# Antibody Fv variants against a Mycobacteriales excisionase family DNA-binding protein

Target sequence: MSHKALNKSHYRTYGDAMTENSAEQVARLHRIDSARERLGIGRSKIFELIASGELRSVKIGRTRLIPESAIIELIDRLENGVA

Starting Fv: VH: QVQLVQSGAEVKKPGSSVKVSCKASGGSFDDAIYHWVRQAPGQGLEWMGEILPEFGVTDYNQRFKGRVTITADESTSTAYMELSSLRSEDTAVYYCARRSLEGYTHALDIWGQGTLVTVSS VL: DIVMTQTPLSLSVTPGQPASISCRSSQSVRFNKSTNVLHWYLQKPGQSPQLLIYEASNRASGVPDRFSGSGSGTDFTLKISRVEAEDVGVYYCMQSLGFKYTFGQGTKLEIK

Predicted structure:
Amino acid sequence: MSHKALNKSHYRTYGDAMTENSAEQVARLHRIDSARERLGIGRSKIFELIASGELRSVKIGRTRLIPESAIIELIDRLENGVA
Amino acid sequence: QVQLVQSGAEVKKPGSSVKVSCKASGGSFDDAIYHWVRQAPGQGLEWMGEILPEFGVTDYNQRFKGRVTITADESTSTAYMELSSLRSEDTAVYYCARRSLEGYTHALDIWGQGTLVTVSS
Amino acid sequence: DIVMTQTPLSLSVTPGQPASISCRSSQSVRFNKSTNVLHWYLQKPGQSPQLLIYEASNRASGVPDRFSGSGSGTDFTLKISRVEAEDVGVYYCMQSLGFKYTFGQGTKLEIK
């Protein structure tokens, strides 16, 4: 469940090539189920994280989605703690 | 601009229940979290709980555990707070307040006008 | 619970003079490396609370620039550079870390 090797700086650095690095710099929005699975948590826990503000989200039309960057930021916060 | 309009003042007997409404207008009801905060006469502010209507997620201050129920009706853009087993110390102004999901402000940016609930025998 | 302690609890100020209110939390209210979830509200007589400062130092829309907030971690300050008659009321700090929100006891500001 923990993504200790996975952090924001890992993805950020690779993505600064800013050209057609489509797969490696993923500006991606996830459905709730995809985000939940990536985080290894249940449905009620991800809703709590959205409600508490710990996990950013966006709406497109009526669908709430989770940015890849929000998942990365949450994982980074959990791995590195709050200073 | 989003506005929160609450139901009118109520006078209740000890042991009864009260349900206060909070209607949102001028914005998206589902893109926000609605909180309830009360203020006893001459006293400070006390957070009671919250609801994210989009998913029906609630959280409550443990001081009120078992006595507070927060709900929402998306079709009327209205949040509700019900407090049961009322006591005289529950006499207070009850506020609803809103936090937007649009950003990371984490603050309660819009407040209703408040609802006075008086509990007396 | 995170206890929020305000000082002073009462403040009497001559119009045009500065005012300063302190808020101390029993534990850090830092959300991440750059954000403290500490907010300031003003409740004018007979009114609902209104947001003044969010996330320690950002003024809410429509709040005059004579209001400023500062601090991090556990120690926060609200400053009013020149108090005006319309600033009377009770000032509250609030933390929104995690699931339970708590308020300071309030600081009543009066004109001397």

Binder residues carry H: (heavy chain) or L: (light chain), and target residues have no prefix. Numbering is sequential along each chain. All structures and binding effects here were predicted by computation, and none was measured.

The site centred on the target's helical stretch F47–S52 and the following loop, G53–R56. The heavy chain also reached R64 on a strand, and the light chain reached R77, V82 and A83. Each variant was built on the template, meaning the best design so far.

## L:F31W

In CDR-L1, L:F31 lay against G53, E54 and R77. Changing it to tryptophan had a negative predicted effect. The complex could not be modelled with confidence, so crowding by the larger ring was only a possible explanation.

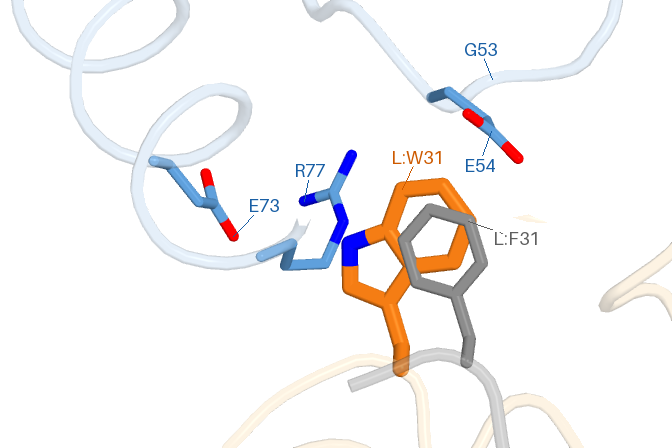
L:F31W near G53, E54 and R77, with the old side chain gray, the new one orange and target residues blue. In every panel, a dashed line is a polar contact in that particular model; the text follows the consensus of the predictions, so the two can differ.

## H:V57S

Serine replaced H:V57, which rested on F47 and E48 from CDR-H2. The predicted effect was negative, and no reliable pose emerged. A small polar side chain may have covered this part of the helix less well.

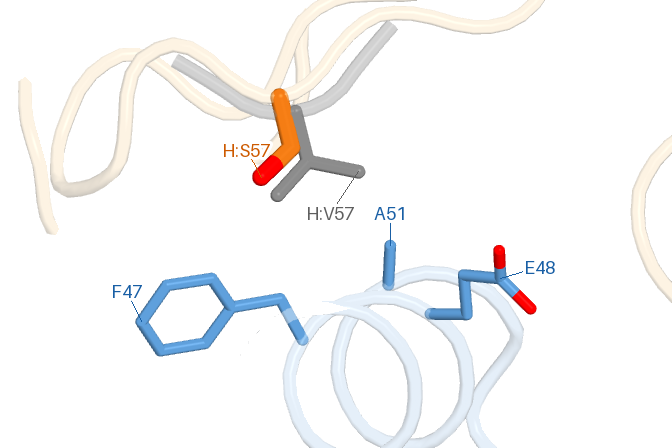
H:V57S beside F47, E48 and A51.

## L:N32M

L:N32 in CDR-L1 only grazed V82 before it was changed to methionine. This variant gave a negative predicted effect. Its placement on the target was uncertain, leaving no contacts to explain the result.

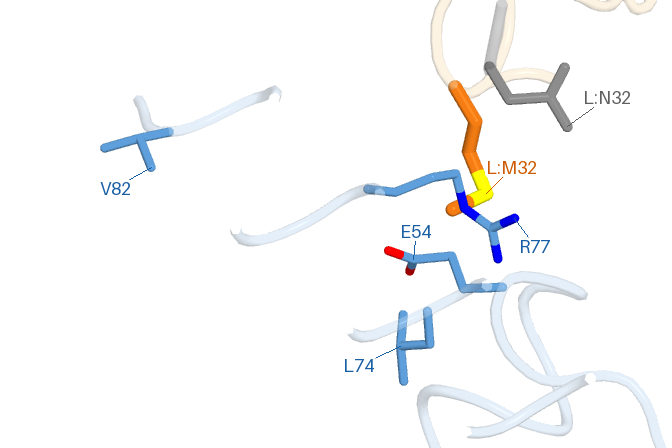
L:N32M with E54, L74, R77 and V82.

## H:I33T

H:I33, a CDR-H1 residue lying against A51, became threonine. The predicted effect was strongly positive, and the variant became the template. Threonine kept the A51 contact while the pose shifted, bringing H:V57 onto A51 too. The shorter branched side chain probably let the helix settle better against the heavy chain.

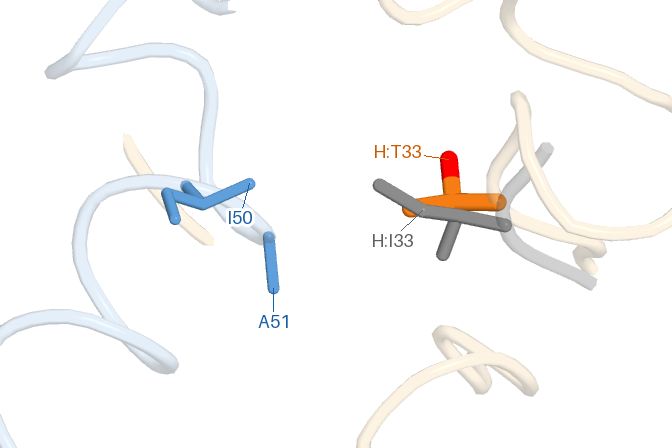
H:I33T beside I50 and A51.

## H:G103D

Aspartate was placed at H:G103, a CDR-H3 position without a consistent target contact. With a neutral predicted effect, the change was not kept. The aspartate found no steady partner either, although H:Y104 gained a hydrogen bond to the backbone of target L55.

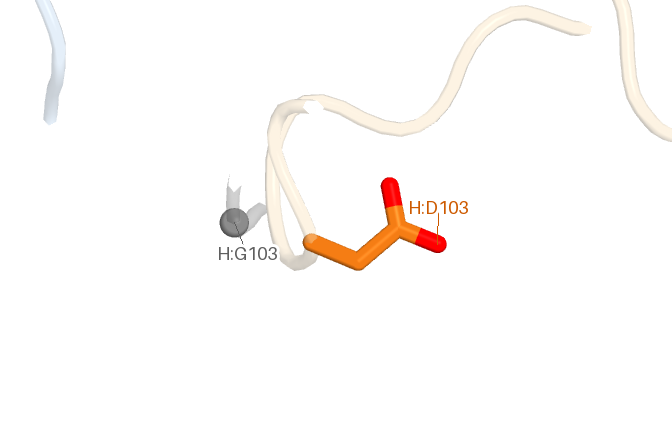
H:G103D, with no target residue near enough to draw.

## L:F99G

In CDR-L3, glycine replaced L:F99, whose ring sat against S52. The change had a positive predicted effect and joined H:I33T in the template. Glycine only brushed S52, suggesting that the ring had been more obstacle than support, or that the loop benefited from added flexibility.

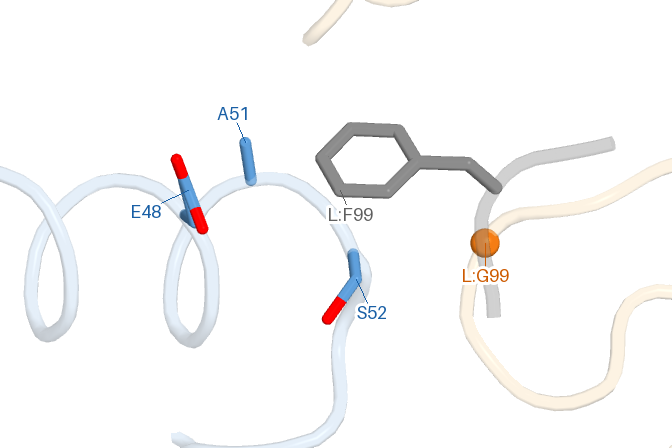
L:F99G near E48, A51 and S52.

## H:T33S

H:T33, in contact with A51, was trimmed to serine. Here the predicted effect was negative. Serine scarcely reached A51, and a new salt bridge from H:D31 to K59 did not compensate. Together with isoleucine, this suggested a narrow size preference, with threonine's methyl group filling the space without crowding it.

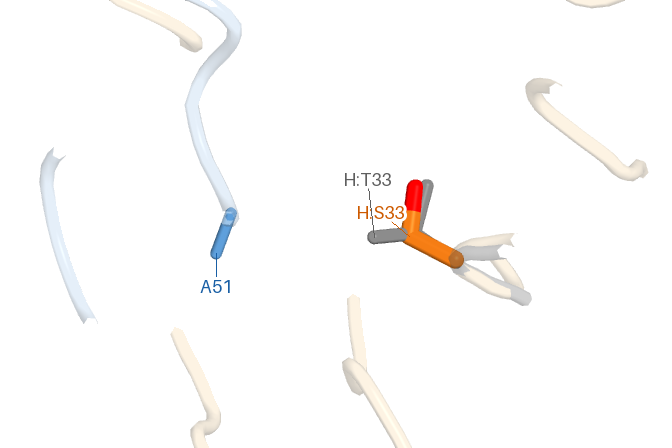
H:T33S next to A51.

## H:R99A

H:R99 in CDR-H3, which hydrogen-bonded to the A51 backbone, was cut back to alanine. A strongly negative predicted effect followed. Alanine made no lasting target contact, though H:D31 gained a salt bridge to K59. Arginine likely anchored the end of the helix, where backbone carbonyls are often free to accept hydrogen bonds.

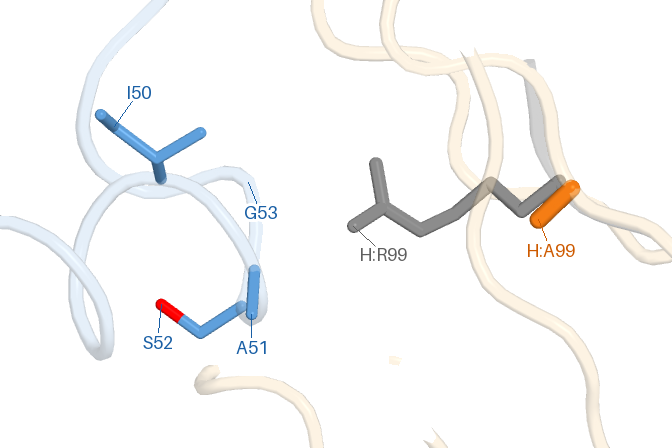
H:R99A with I50, A51, S52 and G53.

## H:F55R

Arginine replaced H:F55, a CDR-H2 residue resting on F47 and R64. The predicted effect was neutral, so the template stood. Arginine lay against F47 and R43, close to the latter's like charge, while H:D31 gained contact with K59 and H:E54 with F47. The added packing may have offset the repulsion.

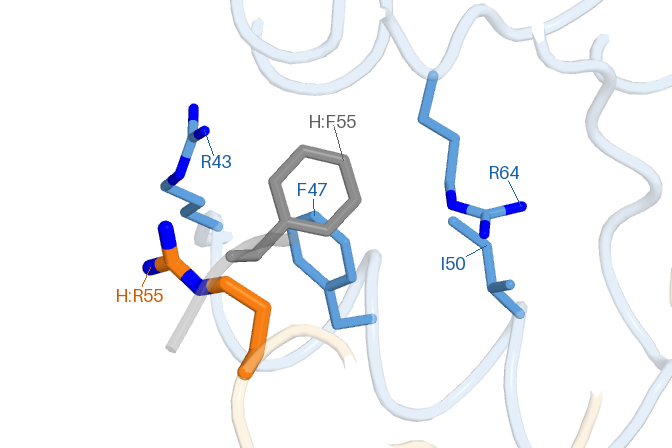
H:F55R among R43, F47, I50 and R64.

## H:F55Q

The same phenylalanine, against F47 and R64, was changed to glutamine. This too was neutral in predicted effect and was not retained. Glutamine held on to F47, suggesting that this contact needed no aromatic ring. Elsewhere, H:D31 met K59, H:L101 met I50, and L:G99 formed a backbone-to-backbone hydrogen bond with S52.

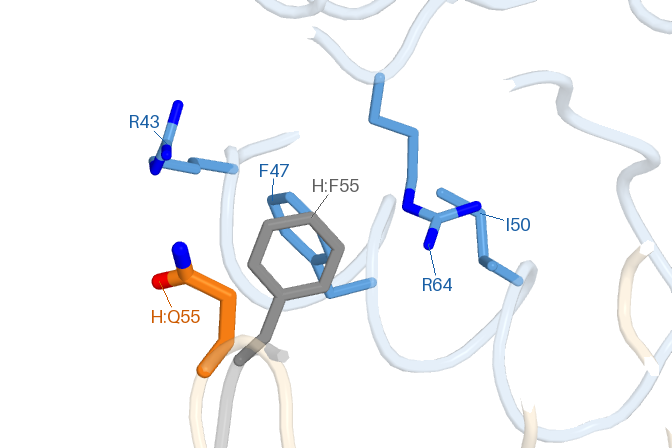
H:F55Q among R43, F47, I50 and R64.

## L:F31L

Leucine took the place of L:F31, which in this template touched E54 and R77. The predicted effect came out negative. Leucine kept only R77, so a branched hydrophobic group apparently could not span both residues as the flat ring had.

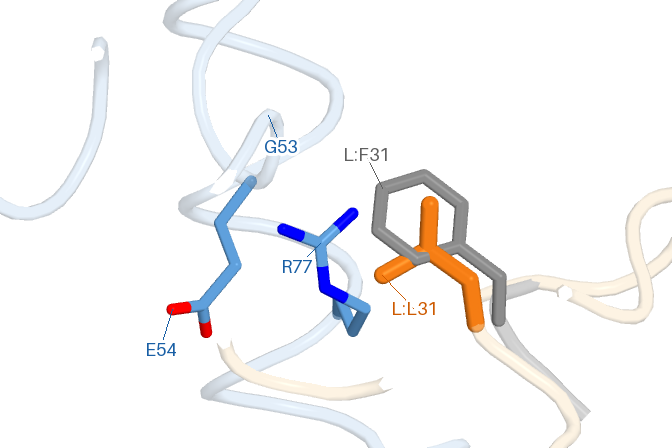
L:F31L near G53, E54 and R77.

## H:E54Y

H:E54 in CDR-H2 formed salt bridges with K59 and R64 and lay along the latter. Changing it to tyrosine produced a large negative predicted effect. Tyrosine merely skimmed R62 and R64. Losing both charge pairs probably outweighed the gains elsewhere, where H:D31 paired with K59 and H:L101 settled on I50.

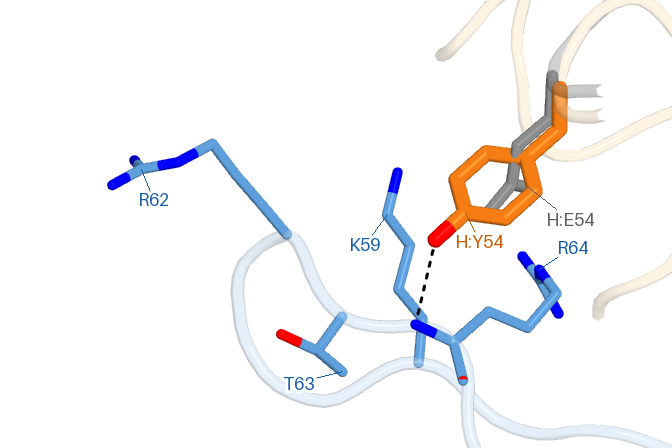
H:E54Y with K59, R62, T63 and R64.

## H:F55E

Glutamate was substituted for H:F55, the ring contacting F47 and R64. The predicted effect was negligible, and phenylalanine stayed. Glutamate kept F47 and formed a salt bridge with R43. H:D30 gained a backbone hydrogen bond with R64, H:D31 touched K59, and H:L101 touched I50. Since opposite charges fared alike here, the shared F47 contact seemed to matter more than charge.

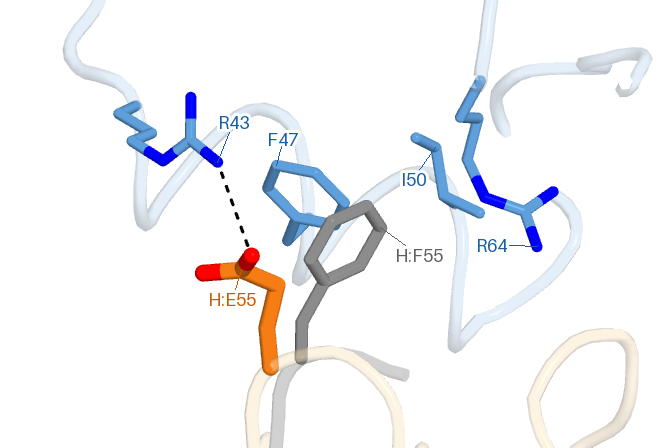
H:F55E among R43, F47, I50 and R64.

## H:L101H

H:L101 in CDR-H3, in light contact with I50, S57 and R64, became histidine. Its predicted effect was strongly negative. Histidine sat more firmly against I50, so the contacts alone did not explain the loss. A rigid, polar ring may have been costly to bury there.

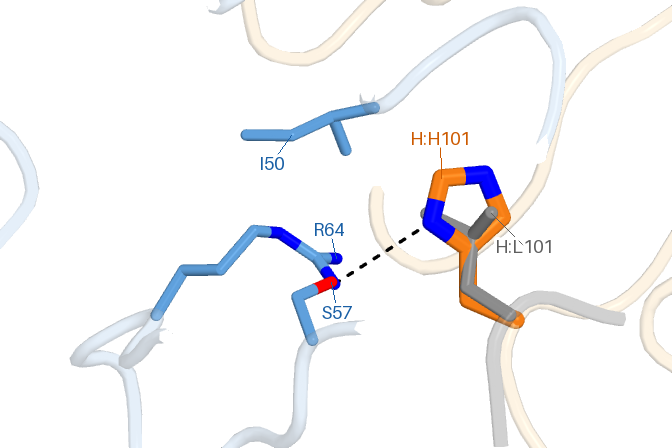
H:L101H beside I50, S57 and R64.

## L:F31E

This variant put glutamate at L:F31, where the ring spanned E54 and R77. The predicted effect was sharply negative. Only glancing contacts with G53, E54 and R77 remained, while H:D31 gained a salt bridge to K59. Glutamate did not pair with R77, and repulsion from target E54 may have compounded the lost packing.

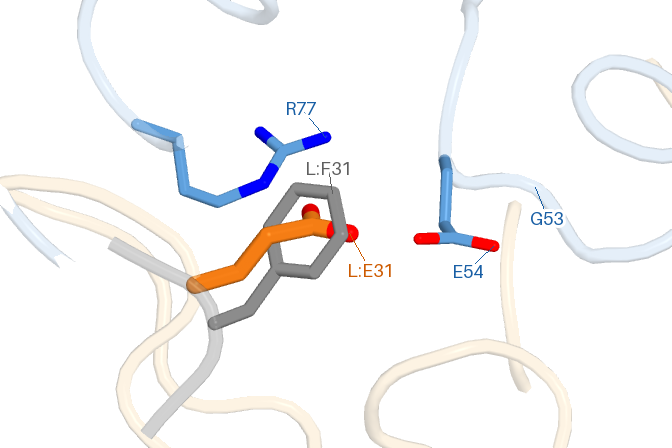
L:F31E near G53, E54 and R77.

## H:G103V

Valine replaced H:G103, which in this template just brushed R56. A positive predicted effect made this variant the new template. Valine had no persistent target contact, but neighbouring H:Y104 regained the packing and backbone hydrogen bond with G53 seen in the starting design. Its branched side chain may have steadied CDR-H3 in a way that glycine and aspartate did not.

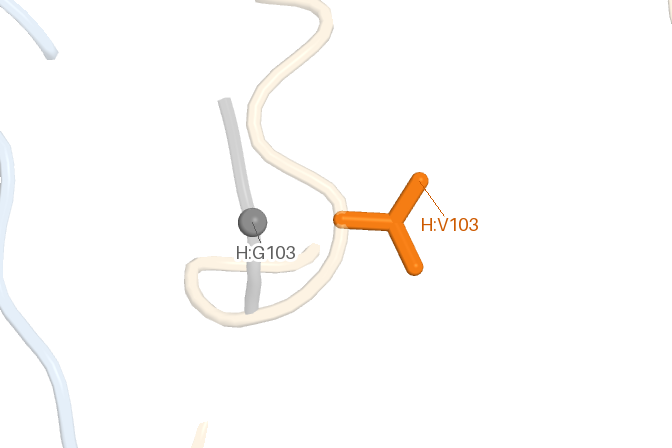
H:G103V, with no target residue near enough to draw.

## L:F31W on the updated template

L:F31, still against E54 and R77, was again changed to tryptophan. As before, the predicted effect was negative. Tryptophan kept only R77, and H:H106 lost its contact with G53. The larger ring probably fitted poorly and disturbed the adjacent heavy-chain contact.

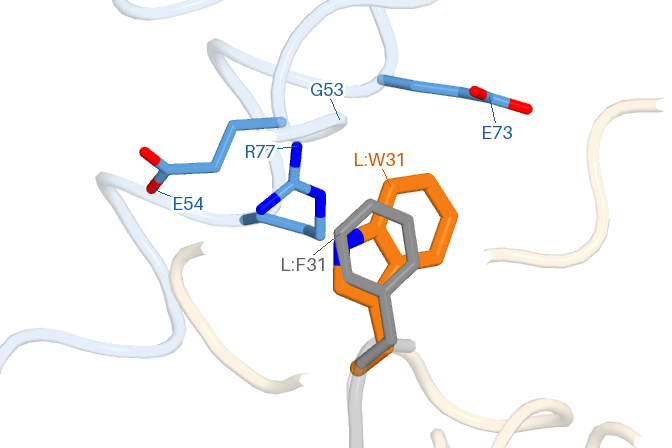
L:F31W near G53, E54, E73 and R77.

## Final design

The best design carried H:I33T, L:F99G and H:G103V. Their combined predicted effect was strongly positive relative to the start, and the interface was modelled with confidence.

Final Fv: VH: QVQLVQSGAEVKKPGSSVKVSCKASGGSFDDATYHWVRQAPGQGLEWMGEILPEFGVTDYNQRFKGRVTITADESTSTAYMELSSLRSEDTAVYYCARRSLEVYTHALDIWGQGTLVTVSS VL: DIVMTQTPLSLSVTPGQPASISCRSSQSVRFNKSTNVLHWYLQKPGQSPQLLIYEASNRASGVPDRFSGSGSGTDFTLKISRVEAEDVGVYYCMQSLGGKYTFGQGTKLEIK

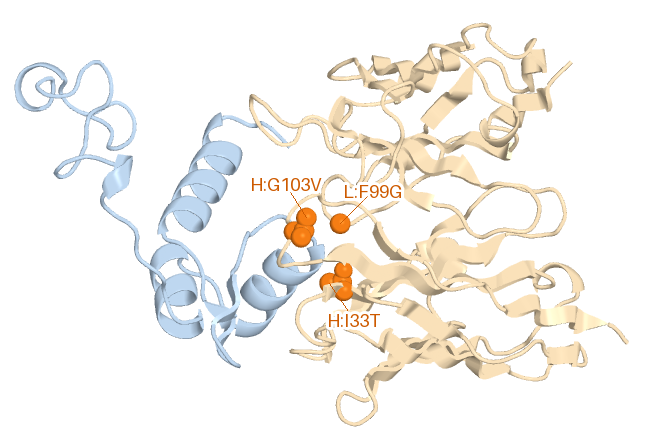
The final complex, with the target pale blue, the binder pale orange and side chains that differ from the start as orange spheres.

## What the predictions favored

At the helix, the predictions favored a close, uncrowded fit around A51: threonine at H:33 over isoleucine or serine, valine at H:57 over serine, and H:R99 bonding to the backbone. Beside S52, glycine at L:99 was preferred to a bulky ring. H:L52 on A51, and H:Y104 and H:H106 on G53, also formed part of the interface but were never varied.

On the flanks, the models favored acidic H:E54 facing K59 and R64, and a phenylalanine-sized ring at L:31 across target E54 and R77. H:55 tolerated aromatic, polar and charged side chains, all of which reached F47. Positions with little direct contact also mattered, with valine preferred at H:103, leucine at H:101 and asparagine at L:32.

For predicted binding, the changes most worth avoiding were removing the H:R99 hydrogen bond, giving up the H:E54 salt bridges, putting a polar ring at H:101 and placing an acid at L:31.